Engineer: The surface this nanobody covers is a patch of helices, with neighbouring strands and loops, on the N-terminal domain of a PadR transcription regulator from Amycolatopsis. Both chains are numbered sequentially, with no antibody scheme.

The target is: MRAAREMDRLATTFLIGGTDARFTAVALRRDTGLRSSRMLPLLDEMKRLGWITTEWPETDPARAQCYYRLTERGREELSDA

The starting binder is: QVQLVESGGGSVQAGGSLRLSCAASGTSLSDYTVGWFRQAPGKEREGVAALNYGAGSTYYADSVKGRFTVSLDNAKNTVYLQMNSLKPEDTALYYCAALPPDWPYVFIADEYAYWGQGTQVTVSA

Backbone model:
Amino acid sequence: MRAAREMDRLATTFLIGGTDARFTAVALRRDTGLRSSRMLPLLDEMKRLGWITTEWPETDPARAQCYYRLTERGREELSDA
Amino acid sequence: QVQLVESGGGSVQAGGSLRLSCAASGTSLSDYTVGWFRQAPGKEREGVAALNYGAGSTYYADSVKGRFTVSLDNAKNTVYLQMNSLKPEDTALYYCAALPPDWPYVFIADEYAYWGQGTQVTVSA
């Protein structure tokens, strides 16, 4: 299934990055080759499942940059595949 | 699931003003880049304005700069497009749409994942 392969590319990117790795959406696009229109729903699903979380650096919200990070739960769930 | 609903469209005479709203459910719009697009009959959908809330950046097409303003009311989870000095060529179906936060290519429609159903704006000469 196309969606399963796309999720797999995204999950692999997070798993390779290690526990402390953080990714901007642009970096994820670059690393997976997924268009934003394909990637965003997958990221939102991973967030809903608790597999990833967003981080906003401690700066003015108008200048904050959003990073995605794999949670401990996400590492466990995706590694068992 | 993310849902976007536009409102505030209508008919107005040239020189008038309208404010469009894009309300979201299922997520906070502050976690997205929100774009406004429009499509007139027989034309391609074109980007009009965008707000990258995380970076505090706004973007405008040359044809609307100085006349349109995009903003976010975070408490209402709603993005607004204030349209002033409206012209007949602004007549179109207006859509809001969403990208990941901090996305730089805001006027490429194919990058947008979530789309509203549109609200009609008609400007009479």
């Amino acid at each position: 299934m196309r969606a399963a392969r796309e999720m797999d590319r995204l999950a692999t990117t997070f798993l390779i990055g290690g526990t402390d790795a953080r990714f901007t959406a642009v970096a994820l696009r670059r690393d997976t080759g997924l268009r934003s229109s394909r990637m965003l729903p997958l990221l939102d699903e991973m967030k809903r499942l608790g597999w990833i979380t967003t981080e906003w650096p401690e700066t003015d919200p108008a200048r904050a940059q959003c990073y995605y990070r794999l949670t401990e739960r996400g590492r466990e769930e995706l590694s068992d595949a | 699931q993310v849902q976007l609903v536009e409102s505030g469209g209508g008919s107005v005479q040239a020189g008038g003003s309208l404010r469009l709203s894009c309300a979201a459910s299922g997520t906070s719009l502050s976690d997205y880049t929100v774009g406004w697009f429009r499509q007139a009959p027989g034309k391609e959908r074109e980007g009009v304005a965008a707000l990258n809330y995380g970076a505090g950046s706004t973007y405008y097409a040359d044809s609307v700069k100085g006349r349109f303003t995009v903003s976010l009311d975070n408490a209402k989870n709603t993005v607004y497009l204030q349209m002033n000095s409206l012209k007949p060529e602004d007549t179109a179906l207006y859509y809001c749409a969403a990208l990941p936060p901090d996305w730089p290519y805001v006027f490429i429609a194919d990058e947008y994942a979530y789309w509203g159903q549109g609200t009609q704006v008609t400007v009479s000469a």

How do they meet?

Analyst: The binder's CDR3 lies across the target's helices, from A25, V26 and R29 to S36, L40, P41 and D44, and reaches loop residues W56, Q65 and C66. Y32 of CDR1 joins it at L40 and D44. Every structure and outcome here is computed by prediction, and none is measured. Each variant is compared with the template, the best design up to that point.

Engineer: What does P100D in CDR3 do to binding?

Analyst: It is predicted to weaken binding sharply. The binder's P100 rests against the target's A25, S36 and L40, and with aspartate the complex cannot be modelled reliably. A charge is probably costly to bury in this largely nonpolar spot.

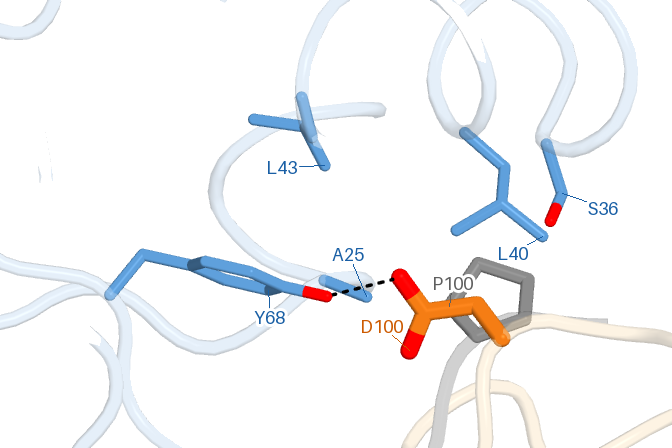
P100D near the target's A25, S36 and L40, with the old side chain gray, the new one orange and target residues blue. Only one of the repeated predictions is pictured each time, with dashes for its possible hydrogen bonds; the text counts only contacts that most of the models share.

Engineer: Would A55S in CDR2 strengthen the binder's grip?

Analyst: Yes, the predicted grip is stronger, and S55 enters the template. Alanine only grazes the target's P61 and A64, and serine only A64, so the local contacts don't explain the gain. Elsewhere, the binder's D31 now packs against the target's T54, which may reflect a small shift in seating.

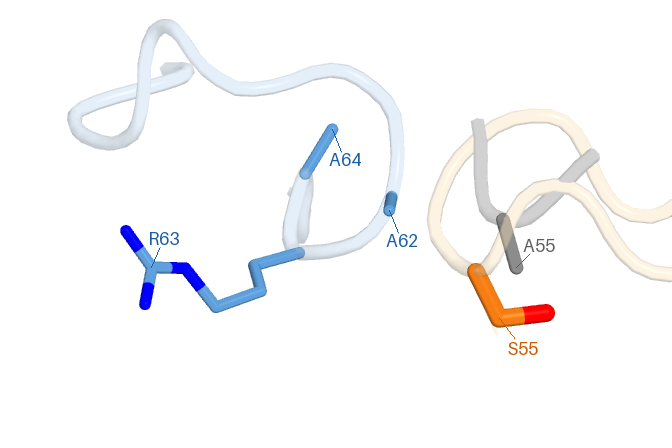
A55S beside the target's A62, R63 and A64.

Engineer: Suppose G54R were introduced next door. What would happen?

Analyst: Probably little change in predicted binding. The binder's glycine brushes the target's W56 and A64, whereas arginine lies against W56. Arginine often sits well on an aromatic ring, but this contact brings no clear benefit, and the template keeps G54.

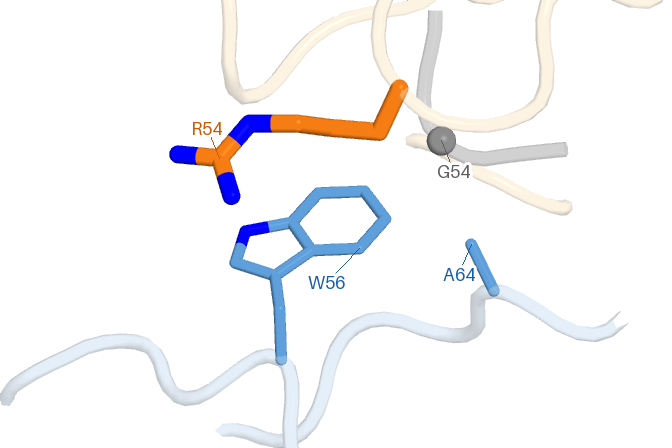
G54R with the target's W56 and A64, the old binder laid onto the new pose.

Engineer: Is D31E in CDR1 expected to increase affinity?

Analyst: No; no real change is expected. The template's D31 forms a salt bridge with the target's K47 and hydrogen bonds with T54 and W56. The longer glutamate keeps only the salt bridge, which suggests those hydrogen bonds are dispensable. D31 stays.

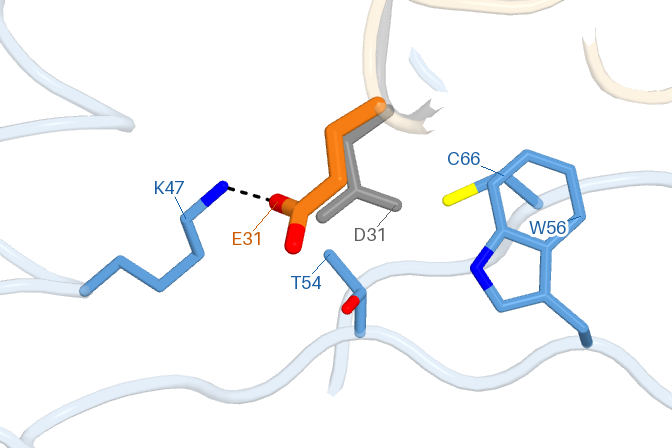
D31E among the target's K47, T54, W56 and C66.

Engineer: Might the D110G variant bind more poorly?

Analyst: No; predicted binding is similar. This CDR3 aspartate hydrogen bonds to the target's S37 through its backbone, so its side chain may matter little. Glycine retains only a light touch on S37, and the binder's P104 comes off the target's V26, at no evident cost. The template is unchanged.

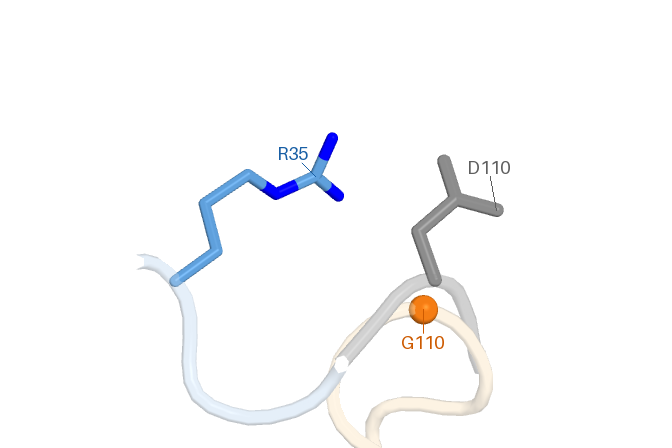
D110G near the target's R35.

Engineer: Does binding survive Y32F intact?

Analyst: No, it weakens greatly in the prediction. The binder's Y32 packs against the target's L40 and D44 and hydrogen bonds to D44. Phenylalanine still meets L40 but loses D44. Since the edit removes only a hydroxyl, that bond to the carboxylate looks like an anchor, and Y32 stays.

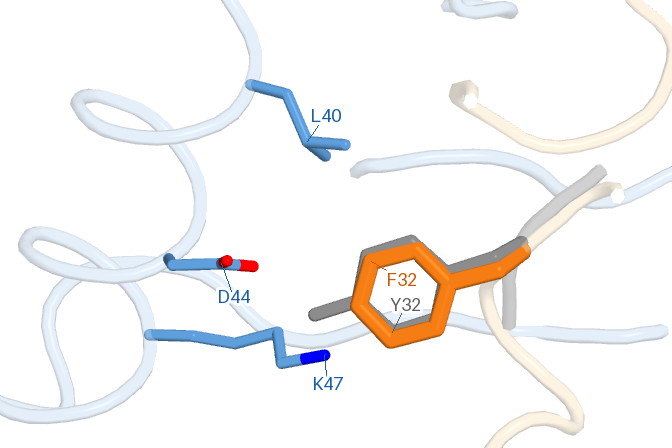
Y32F with the target's L40, D44 and K47.

Engineer: What does P100F do to binding?

Analyst: It strengthens predicted binding, and F100 joins S55 in the template. The ring keeps proline's contacts with the target's A25, S36 and L40 and extends to M39, L43 and Y68, a mostly hydrophobic pocket that plausibly suits it. The binder's E111 also gains a hydrogen bond to S36, while its D31 loses hold of the target's K47 and T54.

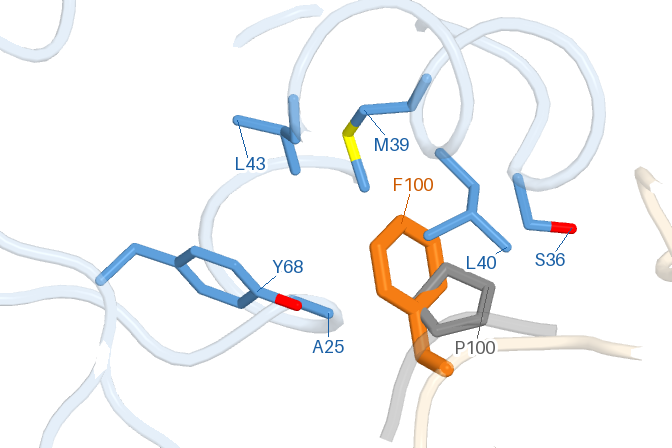
P100F among the target's A25, S36, M39, L40, L43 and Y68.

Engineer: Would F100V tighten the grip?

Analyst: No, modelled binding stays roughly where it was, and F100 remains. Valine reaches only the target's A25 and L40. The binder's D31 regains K47 and T54, but its P101 leaves W56 and its E111 loses a salt bridge with R29. These shifts may offset each other. Filling the whole pocket seems optional, since a smaller hydrophobic side chain does about as well.

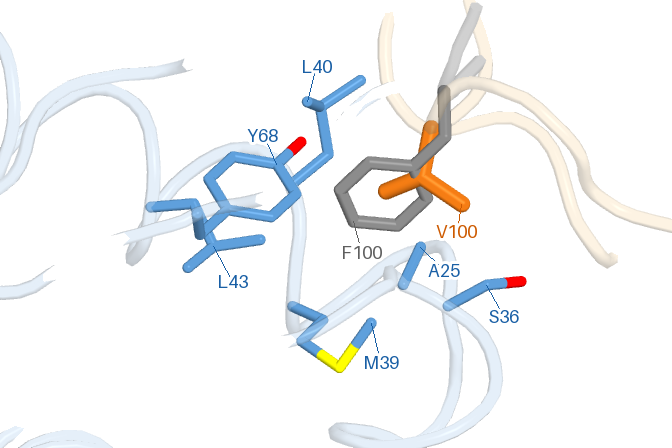
F100V with the target's A25, S36, M39, L40, L43 and Y68.

Engineer: Suppose L99M, A113L and Y114V were introduced together in CDR3. What then?

Analyst: Predicted binding would fall steeply, so none is kept. In the template, L99 skims the target's S36 and L40, A113 packs against S37, L40 and P41, and Y114 covers L40 and P41 while hydrogen bonding to D44. The variant has no dependable pose. Leucine might crowd the helix, or valine might cover too little of it, but the edits cannot be judged separately.

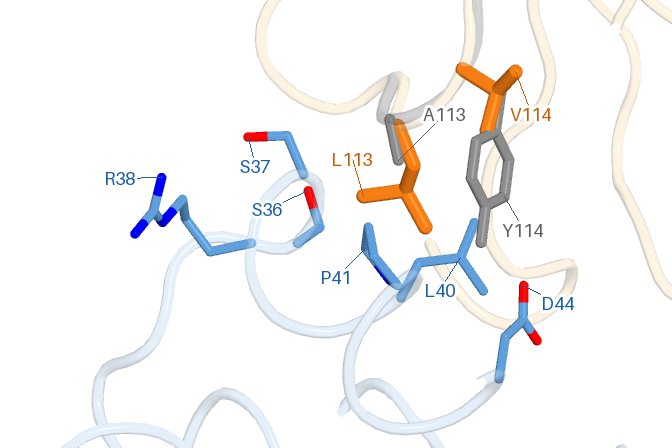
A113L and Y114V by the target's S37, L40, P41 and D44, the variant laid onto the earlier design's pose.

Engineer: Is L99V alone expected to raise affinity?

Analyst: No; it is expected to stay level, and L99 remains. Leucine only skims the target's S36 and L40, and valine just L40. With so little contact to lose, a smaller nonpolar side chain appears acceptable.

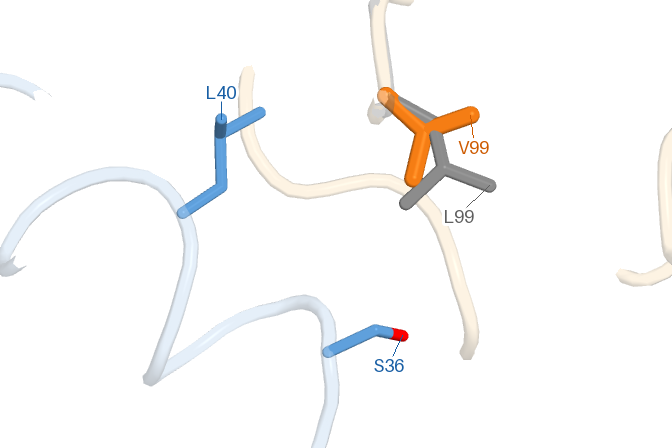
L99V near the target's S36 and L40.

Engineer: Might P104I in CDR3 bind more poorly?

Analyst: No; the prediction is much the same. Proline packs against the target's V26, while isoleucine makes no consistent contact. That touch on V26 seems to contribute little, and the template keeps P104.

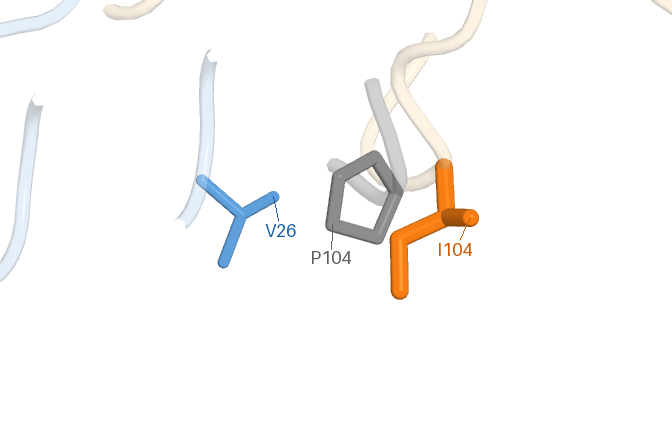
P104I near the target's V26.

Engineer: Does binding survive F100G, W103F and Y114H together?

Analyst: No, it is predicted to weaken severely, and the template stands. These edits shrink three aromatic CDR3 residues: F100 in its pocket, W103 against the target's A25, V26, R29 and S36, and Y114 over L40 and P41. No trustworthy pose emerges. Losing so much packing surface is a likely cause, though no single edit can be blamed.

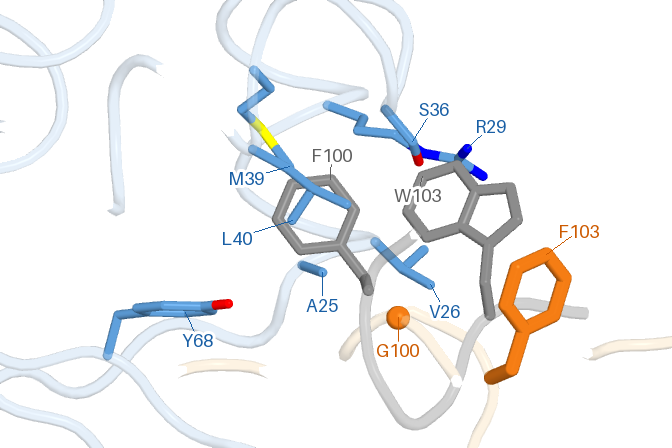
F100G and W103F with the target's A25, V26, R29, S36, M39, L40 and Y68.

Engineer: What does Y32S do to binding?

Analyst: It causes a large predicted loss, so Y32 stays. Tyrosine meets the target's L40 and hydrogen bonds to D44, whereas serine holds no lasting contact. Serine has a hydroxyl but presumably lacks the reach. Taken with Y32F, this suggests the position needs both the ring and the hydroxyl at its tip.

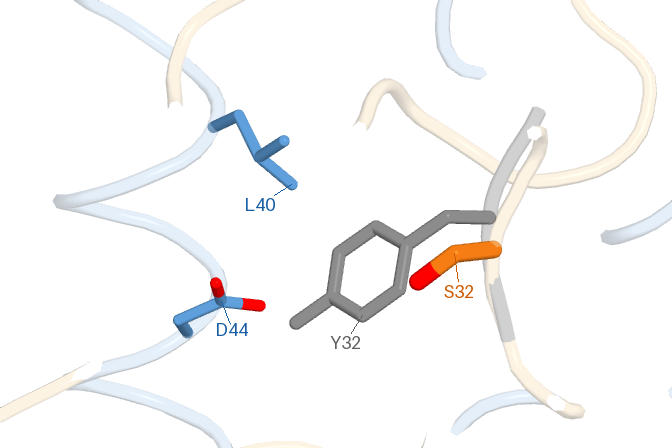
Y32S with the target's L40 and D44.

Engineer: Would Y114R strengthen the grip?

Analyst: No, the modelled grip weakens, and the edit is dropped. Arginine trades tyrosine's hydrogen bond to the target's D44 for a salt bridge and keeps P41, but it loses L40. Elsewhere, the binder's D31 regains its salt bridge with K47, and its D102 loses a hydrogen bond to the backbone of C66. The charge pairing apparently fails to replace a ring lying on the helix.

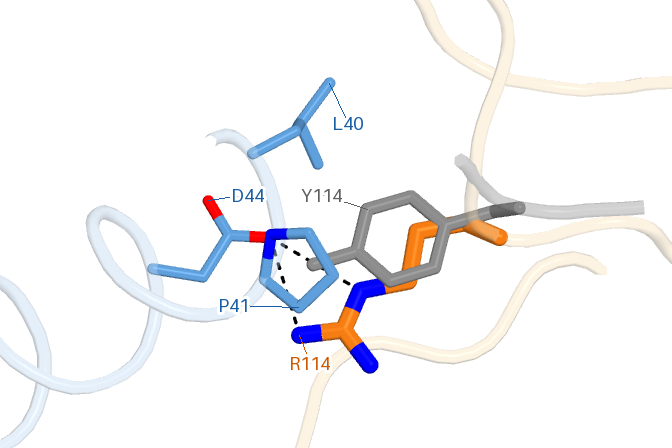
Y114R with the target's L40, P41 and D44.

Engineer: Suppose Y53W and G54R in CDR2 were combined with Y114F. What would happen?

Analyst: Predicted binding would improve, and all three enter the template. Neither residue at binder position 53 contacts the target consistently, and R54 again lies against W56. F114 gives up the hydrogen bond to D44 but packs against L40, P41 and D44. The binder's T27 now hydrogen bonds to D44, and its D31 engages the target's K47 and T54, while CDR3 loses contacts with C66 and A25. G54R alone made little difference earlier, and the other two edits are never isolated, so the credit belongs to the set.

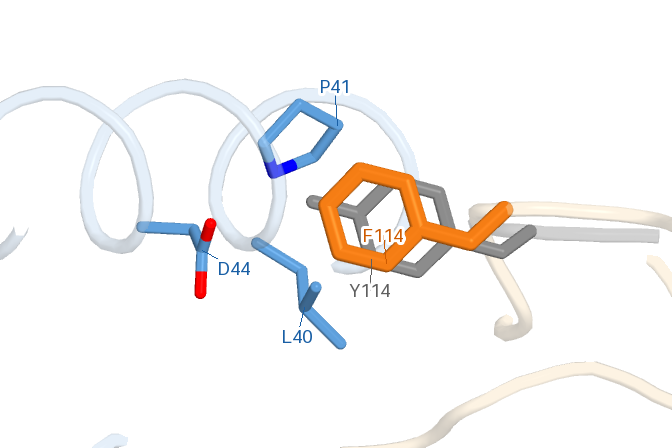
Y114F with the target's L40, P41 and D44.

Engineer: Are S55G, F100P and F114Y together expected to increase affinity?

Analyst: No; a large decrease is expected, and none is kept. G55, like serine, only grazes the target's loop around P61. P100 loses the ring's contacts with M39, L43 and Y68. Y114 restores its hydrogen bond to D44, and CDR3 regains C66 and A25, but the binder's T27 loses D44, its D31 stops packing on T54 and its Y32 loses a hydrogen bond to K47. The loss fits the earlier advantage of phenylalanine over proline, though any of the three edits may contribute.

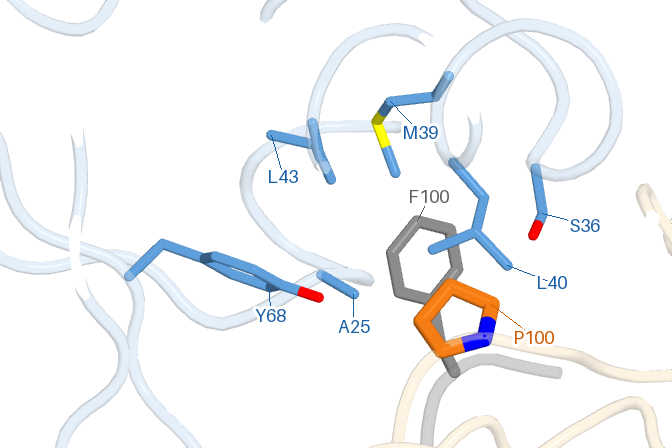
F100P among the target's A25, S36, M39, L40, L43 and Y68.

Engineer: Might the L99R variant bind more poorly?

Analyst: Yes, poorer binding is expected, and L99 stays. Both side chains merely brush the target's L40, but the binder's W103 comes off V26 and R29, and its D102 loses a hydrogen bond to Q65. Since valine is tolerated here, a long charged side chain may be disturbing how CDR3 sits.

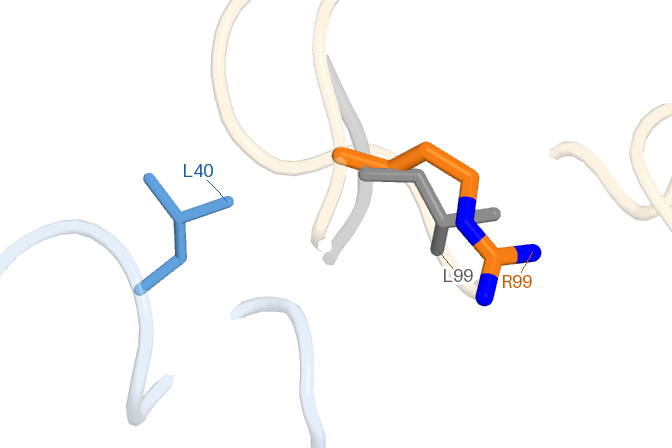
L99R near the target's L40.

Engineer: Which design comes out best overall?

Analyst: The one carrying Y53W, G54R, A55S, P100F and Y114F. It is predicted to bind far better than the start, with a confidently modelled interface.

Its sequence is: QVQLVESGGGSVQAGGSLRLSCAASGTSLSDYTVGWFRQAPGKEREGVAALNWRSGSTYYADSVKGRFTVSLDNAKNTVYLQMNSLKPEDTALYYCAALFPDWPYVFIADEYAFWGQGTQVTVSA

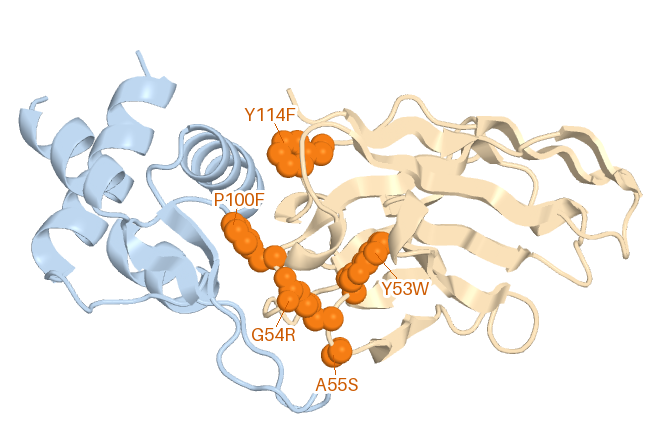
The final complex, with the target pale blue, the binder pale orange and side chains that differ from the start as orange spheres.

Engineer: What does this target want from a binder?

Analyst: The predictions favor nonpolar cover around the target's L40, with well-placed polar groups at its edge. Binder position 32 wants tyrosine, reaching D44. Position 100 favors a hydrophobic side chain, phenylalanine or valine, facing A25 and L40. Position 114 does well with an aromatic ring over L40 and P41, and the best design manages without its hydroxyl. That design also keeps A113 against the same helix, W103 on V26 and R29, and E111 paired with R29, though none is tested alone.

At the margins, the predictions favor serine over alanine at binder position 55 and tolerate the individual edits tried at 31, 54, 104 and 110. They argue against aspartate at 100, arginine at 99 or 114, shrinking several CDR3 aromatics at once, and taking the hydroxyl or ring from Y32.